# Tuning a minibinder against a BrnT family toxin

The target is a bacterial BrnT family toxin: MGETVIHGRFEWDKEKEMLNMKKHGISFEEILPMFDDPLFWEREDFIHSSLDEIRYIGTAKVNGFAVIVSSYTERERIRIISARASTKEEERFYEQWCKQFYN

The starting design is an 87-residue minibinder: QLSPDRLAVRRIRARIKAGESPRSVARDLARRHGFGDFLALIDAEAEEDGGDDNSPVAFLYAQQHLSEMLKELHPEAARERAAFLRR

Co-folded model of the target and the binder:
Amino acid sequence: MGETVIHGRFEWDKEKEMLNMKKHGISFEEILPMFDDPLFWEREDFIHSSLDEIRYIGTAKVNGFAVIVSSYTERERIRIISARASTKEEERFYEQWCKQFYN
Amino acid sequence: QLSPDRLAVRRIRARIKAGESPRSVARDLARRHGFGDFLALIDAEAEEDGGDDNSPVAFLYAQQHLSEMLKELHPEAARERAAFLRR
């Protein structure tokens, strides 16, 4: 069962990455650039956070085309829990938010 | 020994777990702190969906507004968070 992968400021459970690839077709390694995107949009997951560990949801485009929704938490590193393609509603909401930074 | 920003997150979570919709909590926070721009956005979204506070779209928008308002209320914590993400 899962070993922790360390990748710079990121970490994840290797088996959770394999399950995520099987379920969503996305590895955690390939979505890491989203965290450096100036249009990276993070929110707290008030529904799924625990008392001792805030869970976050991040949204950004990866590779210029795919809007990715990631779930992660903060430990010593950013710990990736899941990543998937956005729904059409999530993509529209993200793009509406992005418009406030363009004239 | 919780910081003010983490205490605020816990209070919001507790209200949602107790059955308040995230939109209702967001509207209350906006009113309490005089966030007129956020309040206007929340009210416009509610009018657009006919007051369906429990739809997935309503949850998405409300959670985002809550997160943004918390950044305004706790700017030091927001800066620390941004630095952590970028380090």

The site spans the target's strands (W41, E42, E44, Y56, E74), a loop (F46, I47, S49, L51) and a helix (E89, E90, F93). The binder meets it with helices 1, 4 and 5. All structures and binding effects here are computed, not measured. Each variant is compared with the working design, meaning the best so far.

## Q64V

Problem: What does Q64V do in binder helix 4?

Solution: Predicted binding is about the same, so the start remains the working design. Glutamine rests against target W41, R43 and F93. Valine loses R43 but keeps the aromatic residues, suggesting a small nonpolar side chain is enough.

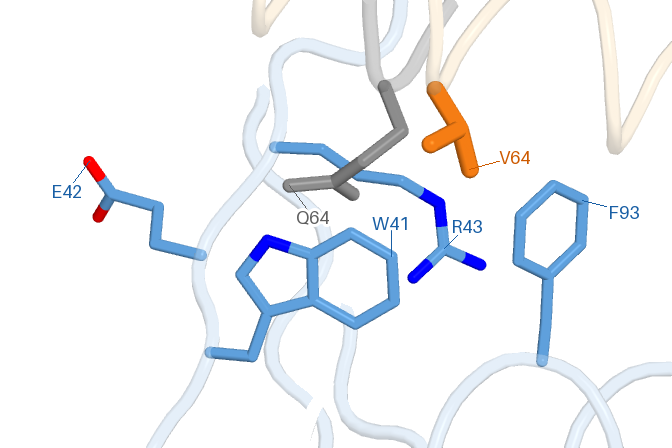
Q64V beside target W41, R43 and F93, with the old side chain gray, the new one orange and target residues blue. These views use one predicted model apiece and draw its polar contacts as dashes; the description keeps to bonds found in a majority of the models.

## Q64P+E72R

Problem: How does Q64P+E72R, in the same helix, fare?

Solution: It ranks far worse, and the binder cannot be placed reliably. Binder Q64 touches target W41, R43 and F93, whereas E72 has no steady partner. Proline may disrupt the helix, but neither mutation is tested alone.

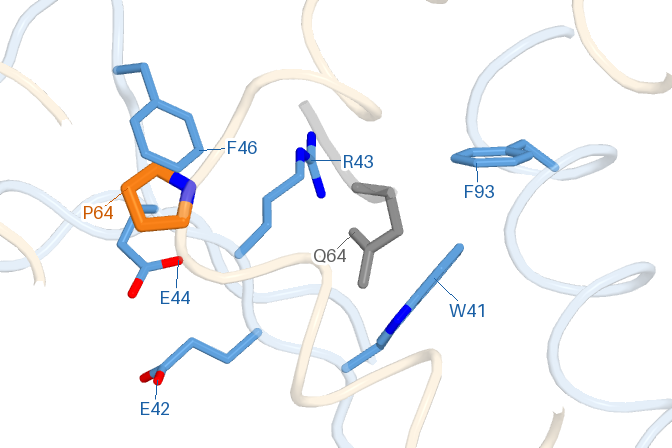
Q64P laid onto the earlier design's pose, near target W41, R43 and F93.

## R81Y

Problem: What follows from R81Y in binder helix 5?

Solution: A large predicted loss, with no dependable model of the complex. Arginine lies against target Y56 and forms salt bridges with E42 and E74. Tyrosine lacks the positive charge that this acidic patch probably needs.

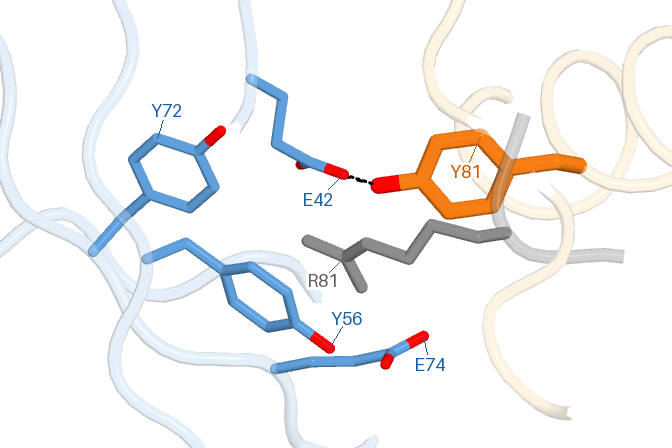
R81Y with target E42, Y56, Y72 and E74.

## Y61Q

Problem: Where does Y61Q, in binder helix 4, rank?

Solution: Far better, and it becomes the working design. Both side chains touch target F93. Binder P56 gains target E89, contact with target R43 passes from binder Q64 to Q63, and binder S67 loses its hydrogen bond to the target E44 backbone. The smaller residue may let the helix settle differently, though the contacts do not clearly explain so large a gain.

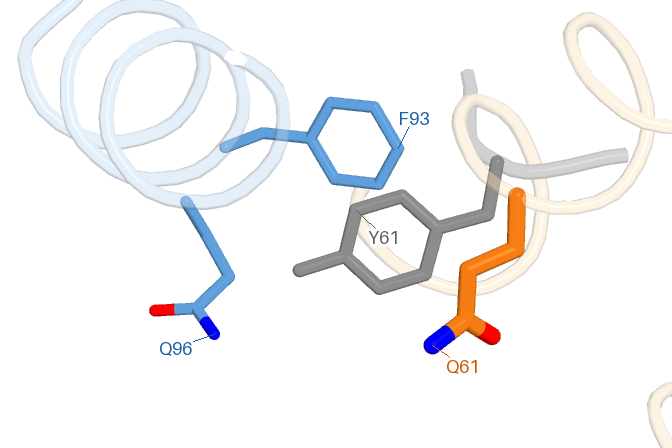
Y61Q beside target F93 and Q96.

## L60M+L66M

Problem: What happens with L60M+L66M, both in helix 4?

Solution: Predicted binding is much weaker. Binder position 60 keeps target E90 and F93 but loses W41, while position 66 stays on F46. Binder S67 also loses its hydrogen bond to target E44. Flexible methionine may fit less snugly than branched leucine, but this pair cannot show where.

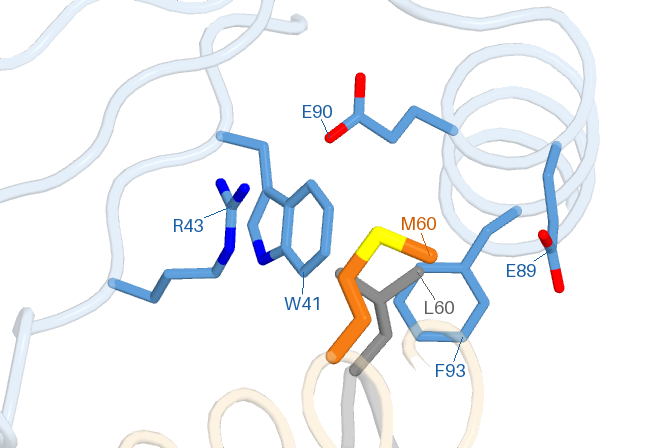
L60M among target W41, E89, E90 and F93.

## V57N+L60F

Problem: How does V57N+L60F, early in helix 4, compare?

Solution: It ranks far worse. Asparagine retains valine's contact with target E89, but phenylalanine keeps only E90, giving up leucine's contacts with W41 and F93. The ring may be too bulky for that space, although V57N could contribute.

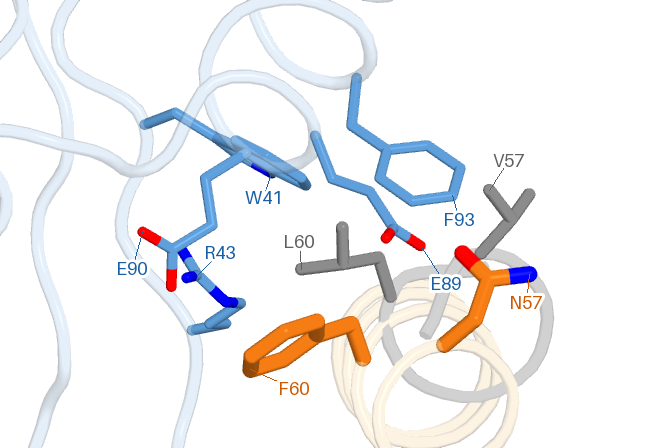
V57N+L60F near target W41, E89, E90 and F93.

## V57N+S67R

Problem: And V57N+S67R, along the same helix?

Solution: The predicted loss is large, and no reliable binding arrangement emerges. In the working design, V57 touches target E89, while S67 sits against R43 and hydrogen-bonds to E44. A long, positive side chain might clash with target R43, but the effects of the mutations cannot be separated.

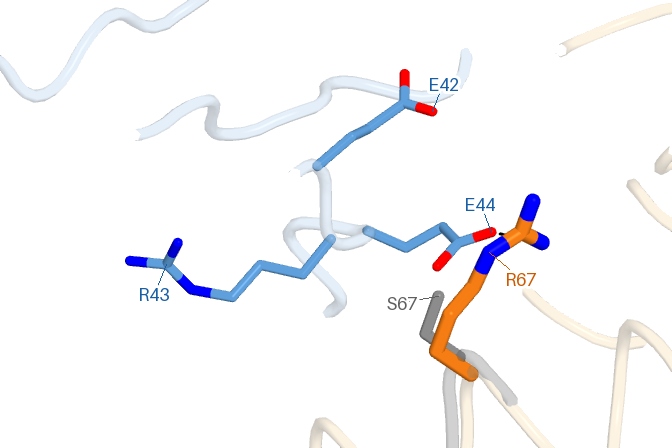
S67R beside target E42, R43 and E44.

## R13I+Q64V

Problem: What does R13I+Q64V do across binder helices 1 and 4?

Solution: Predicted binding is stronger, and both mutations are carried forward. Isoleucine keeps arginine's contacts with target F46 and S49 and adds L51. Arginine's hydrogen bond to the S49 backbone disappears, but binder K17 supplies a replacement. Valine reaches target R43 and F93 as well as glutamine's partner, W41.

Since Q64V alone makes little difference in the starting design, better nonpolar packing by I13 is a plausible cause. However, valine may behave differently alongside Q61.

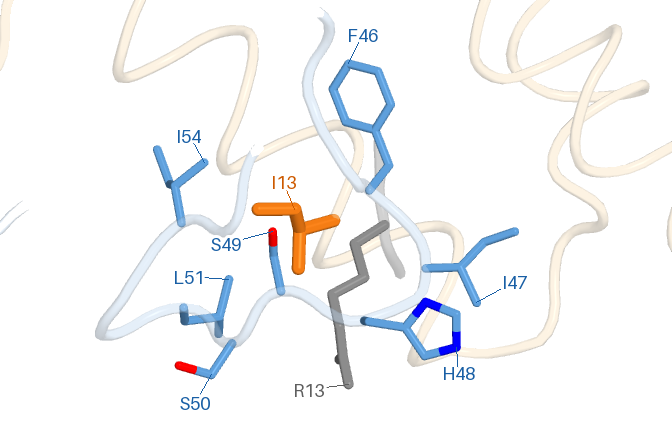
R13I with target F46, S49, S50 and L51.

## R81I+R87H

Problem: What is the effect of R81I+R87H, in binder helix 5 and the tail beyond it?

Solution: The variant ranks far worse. Isoleucine still touches target E42, but the salt bridges to E42 and E74 are gone. Histidine merely grazes target R9, whereas binder R87 hydrogen-bonds to the E76 backbone. Together with R81Y, this suggests the charge at 81 matters, though R87H may share the cost.

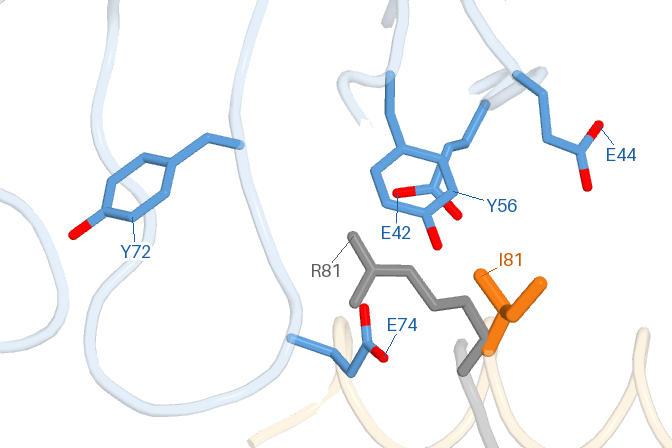
R81I near target E42, Y56 and E74.

## L66F

Problem: How does binder helix 4 respond to L66F?

Solution: Predicted binding is much weaker. Either residue contacts target F46, but with phenylalanine, binder Q63 loses its packing against F46 and its hydrogen bond to the I47 backbone. Binder V57 also leaves target E89. The rigid ring probably crowds its neighbours.

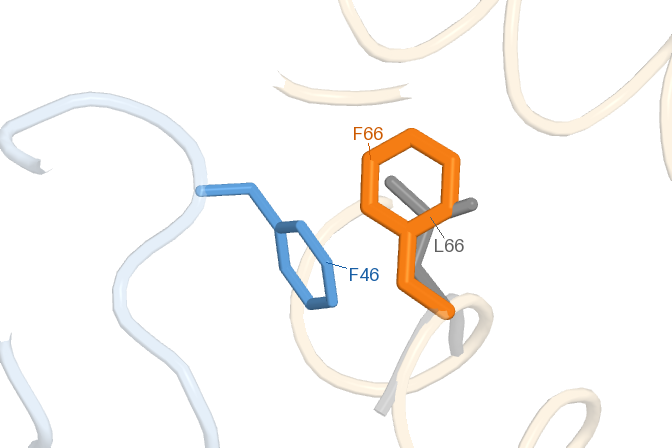
L66F beside target F46.

## V57M+F59H

Problem: What comes of V57M+F59H in helix 4?

Solution: The ranking is essentially level, and neither mutation is kept. Binder position 57 still meets target E89, and 59 still meets I47. Some contacts disappear elsewhere, including binder E68's hydrogen bond to target W41, at no apparent net cost.

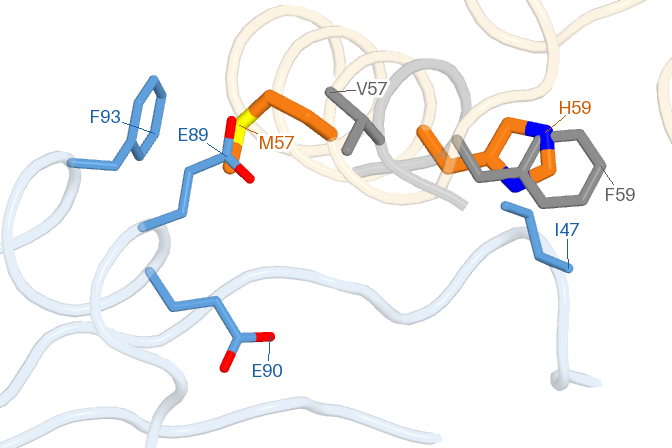
V57M+F59H with target I47, E89, E90 and F93.

## K71Y

Problem: Does K71Y, late in helix 4, move the ranking?

Solution: Hardly, so the working design keeps lysine. A hydrogen bond to the target E42 backbone gives way to one from tyrosine to target E44, which looks like an even trade.

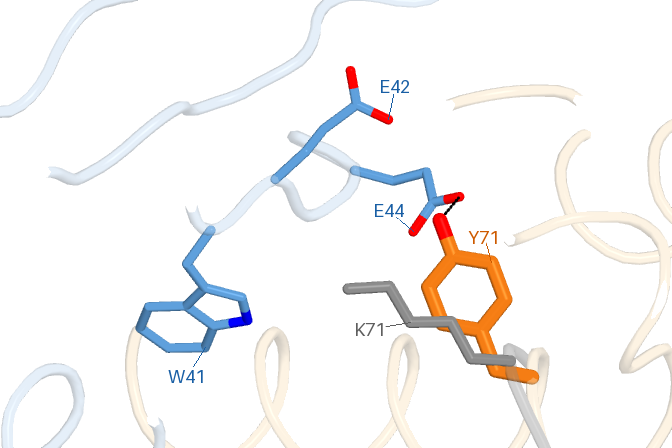
K71Y near target W41, E42 and E44.

## D5Y

Problem: What about D5Y in binder helix 1?

Solution: It brings a predicted gain and joins the working design. Aspartate has no steady target contact, while tyrosine lies against target E44 and hydrogen-bonds to E44 and Y56. The longer reach probably helps, as may removing a negative charge near a glutamate.

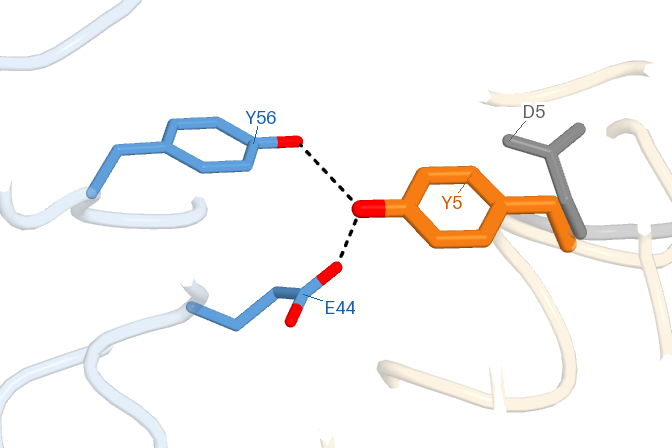
D5Y beside target E44 and Y56.

## L66M

Problem: How does L66M in helix 4 fare on its own?

Solution: Predicted binding is about unchanged, and leucine stays. Methionine preserves the contact with target F46, perhaps flexing where phenylalanine cannot. This points to L60M as the likelier cause of the L60M+L66M loss, although the working design has since changed.

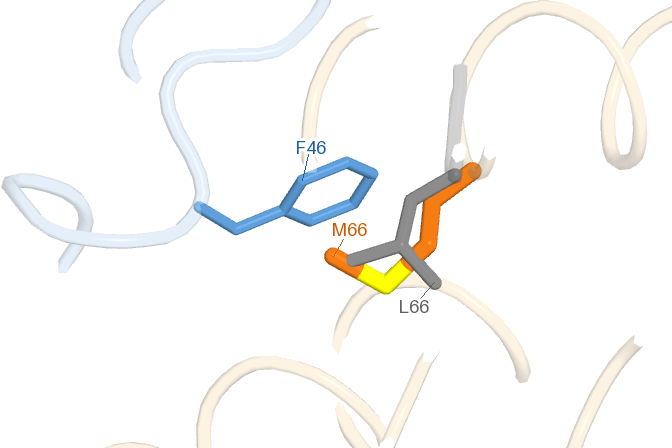
L66M next to target F46.

## Q61E

Problem: What difference does Q61E make in helix 4?

Solution: It ranks about the same and is not carried forward. Glutamate resembles glutamine in shape and likewise touches target F93. Read alongside Y61Q, this suggests that size matters more than charge here.

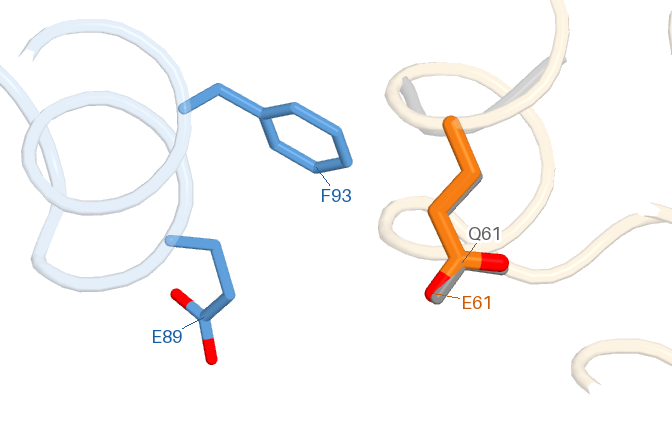
Q61E with target E89 and F93.

## Y5M+L60Y

Problem: Where does Y5M+L60Y, in helices 1 and 4, land?

Solution: It gives a large predicted loss. Methionine only brushes target E44, losing tyrosine's hydrogen bonds to E44 and Y56. Binder Y60 keeps target E90 and F93 and trades E89 for a hydrogen bond and packing with R43, while binder V64 loses F93. Lost bonds at 5, crowding at 60, or both could be responsible.

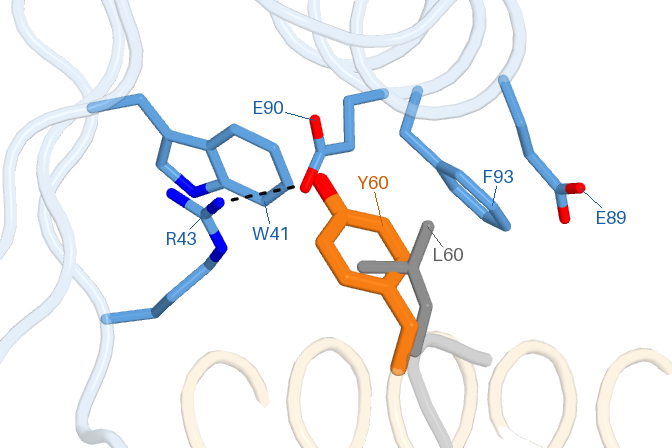
L60Y among target R43, E89, E90 and F93.

## Y61Q+R13I+Q64V+D5Y

The best design overall ranks far better than the start and has a confidently predicted interface: QLSPYRLAVRRIIARIKAGESPRSVARDLARRHGFGDFLALIDAEAEEDGGDDNSPVAFLQAQVHLSEMLKELHPEAARERAAFLRR

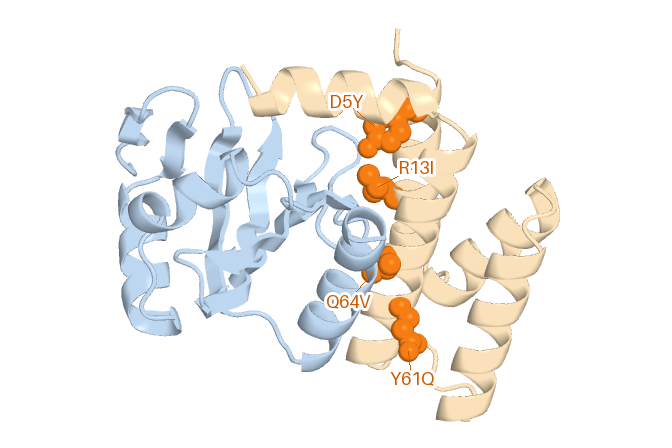
The final complex, with the target pale blue, the binder pale orange and side chains that differ from the start as orange spheres.

## What this target wants from a binder

Around the target's F46 loop, the predictions favor aliphatic side chains at binder positions 9, 12, 13, 66 and 70, with binder R10, K17 and Q63 hydrogen-bonding to the loop backbone. Position 66 accepts leucine or methionine, but phenylalanine is disfavored.

Near target F93 and W41, they favor leucine at binder position 60, glutamine or glutamate over tyrosine at 61, and a modest side chain such as valine at 64. Every variant replacing L60 ranks far worse, though each carries another mutation.

Along the target's strands, they favor a positive arginine at binder position 81 for E42 and E74, and tyrosine at 5 for E44 and Y56. Binder F84 and L85 add nonpolar packing against target I78.

Binder positions 57, 59 and 71 appear to allow some variation. The predictions argue against removing the charge at 81 or placing aromatic rings at 61 or 66. On the weaker evidence of paired mutations, they also discourage rings at 60, asparagine at 57, proline at 64 and arginine in place of the small, polar S67.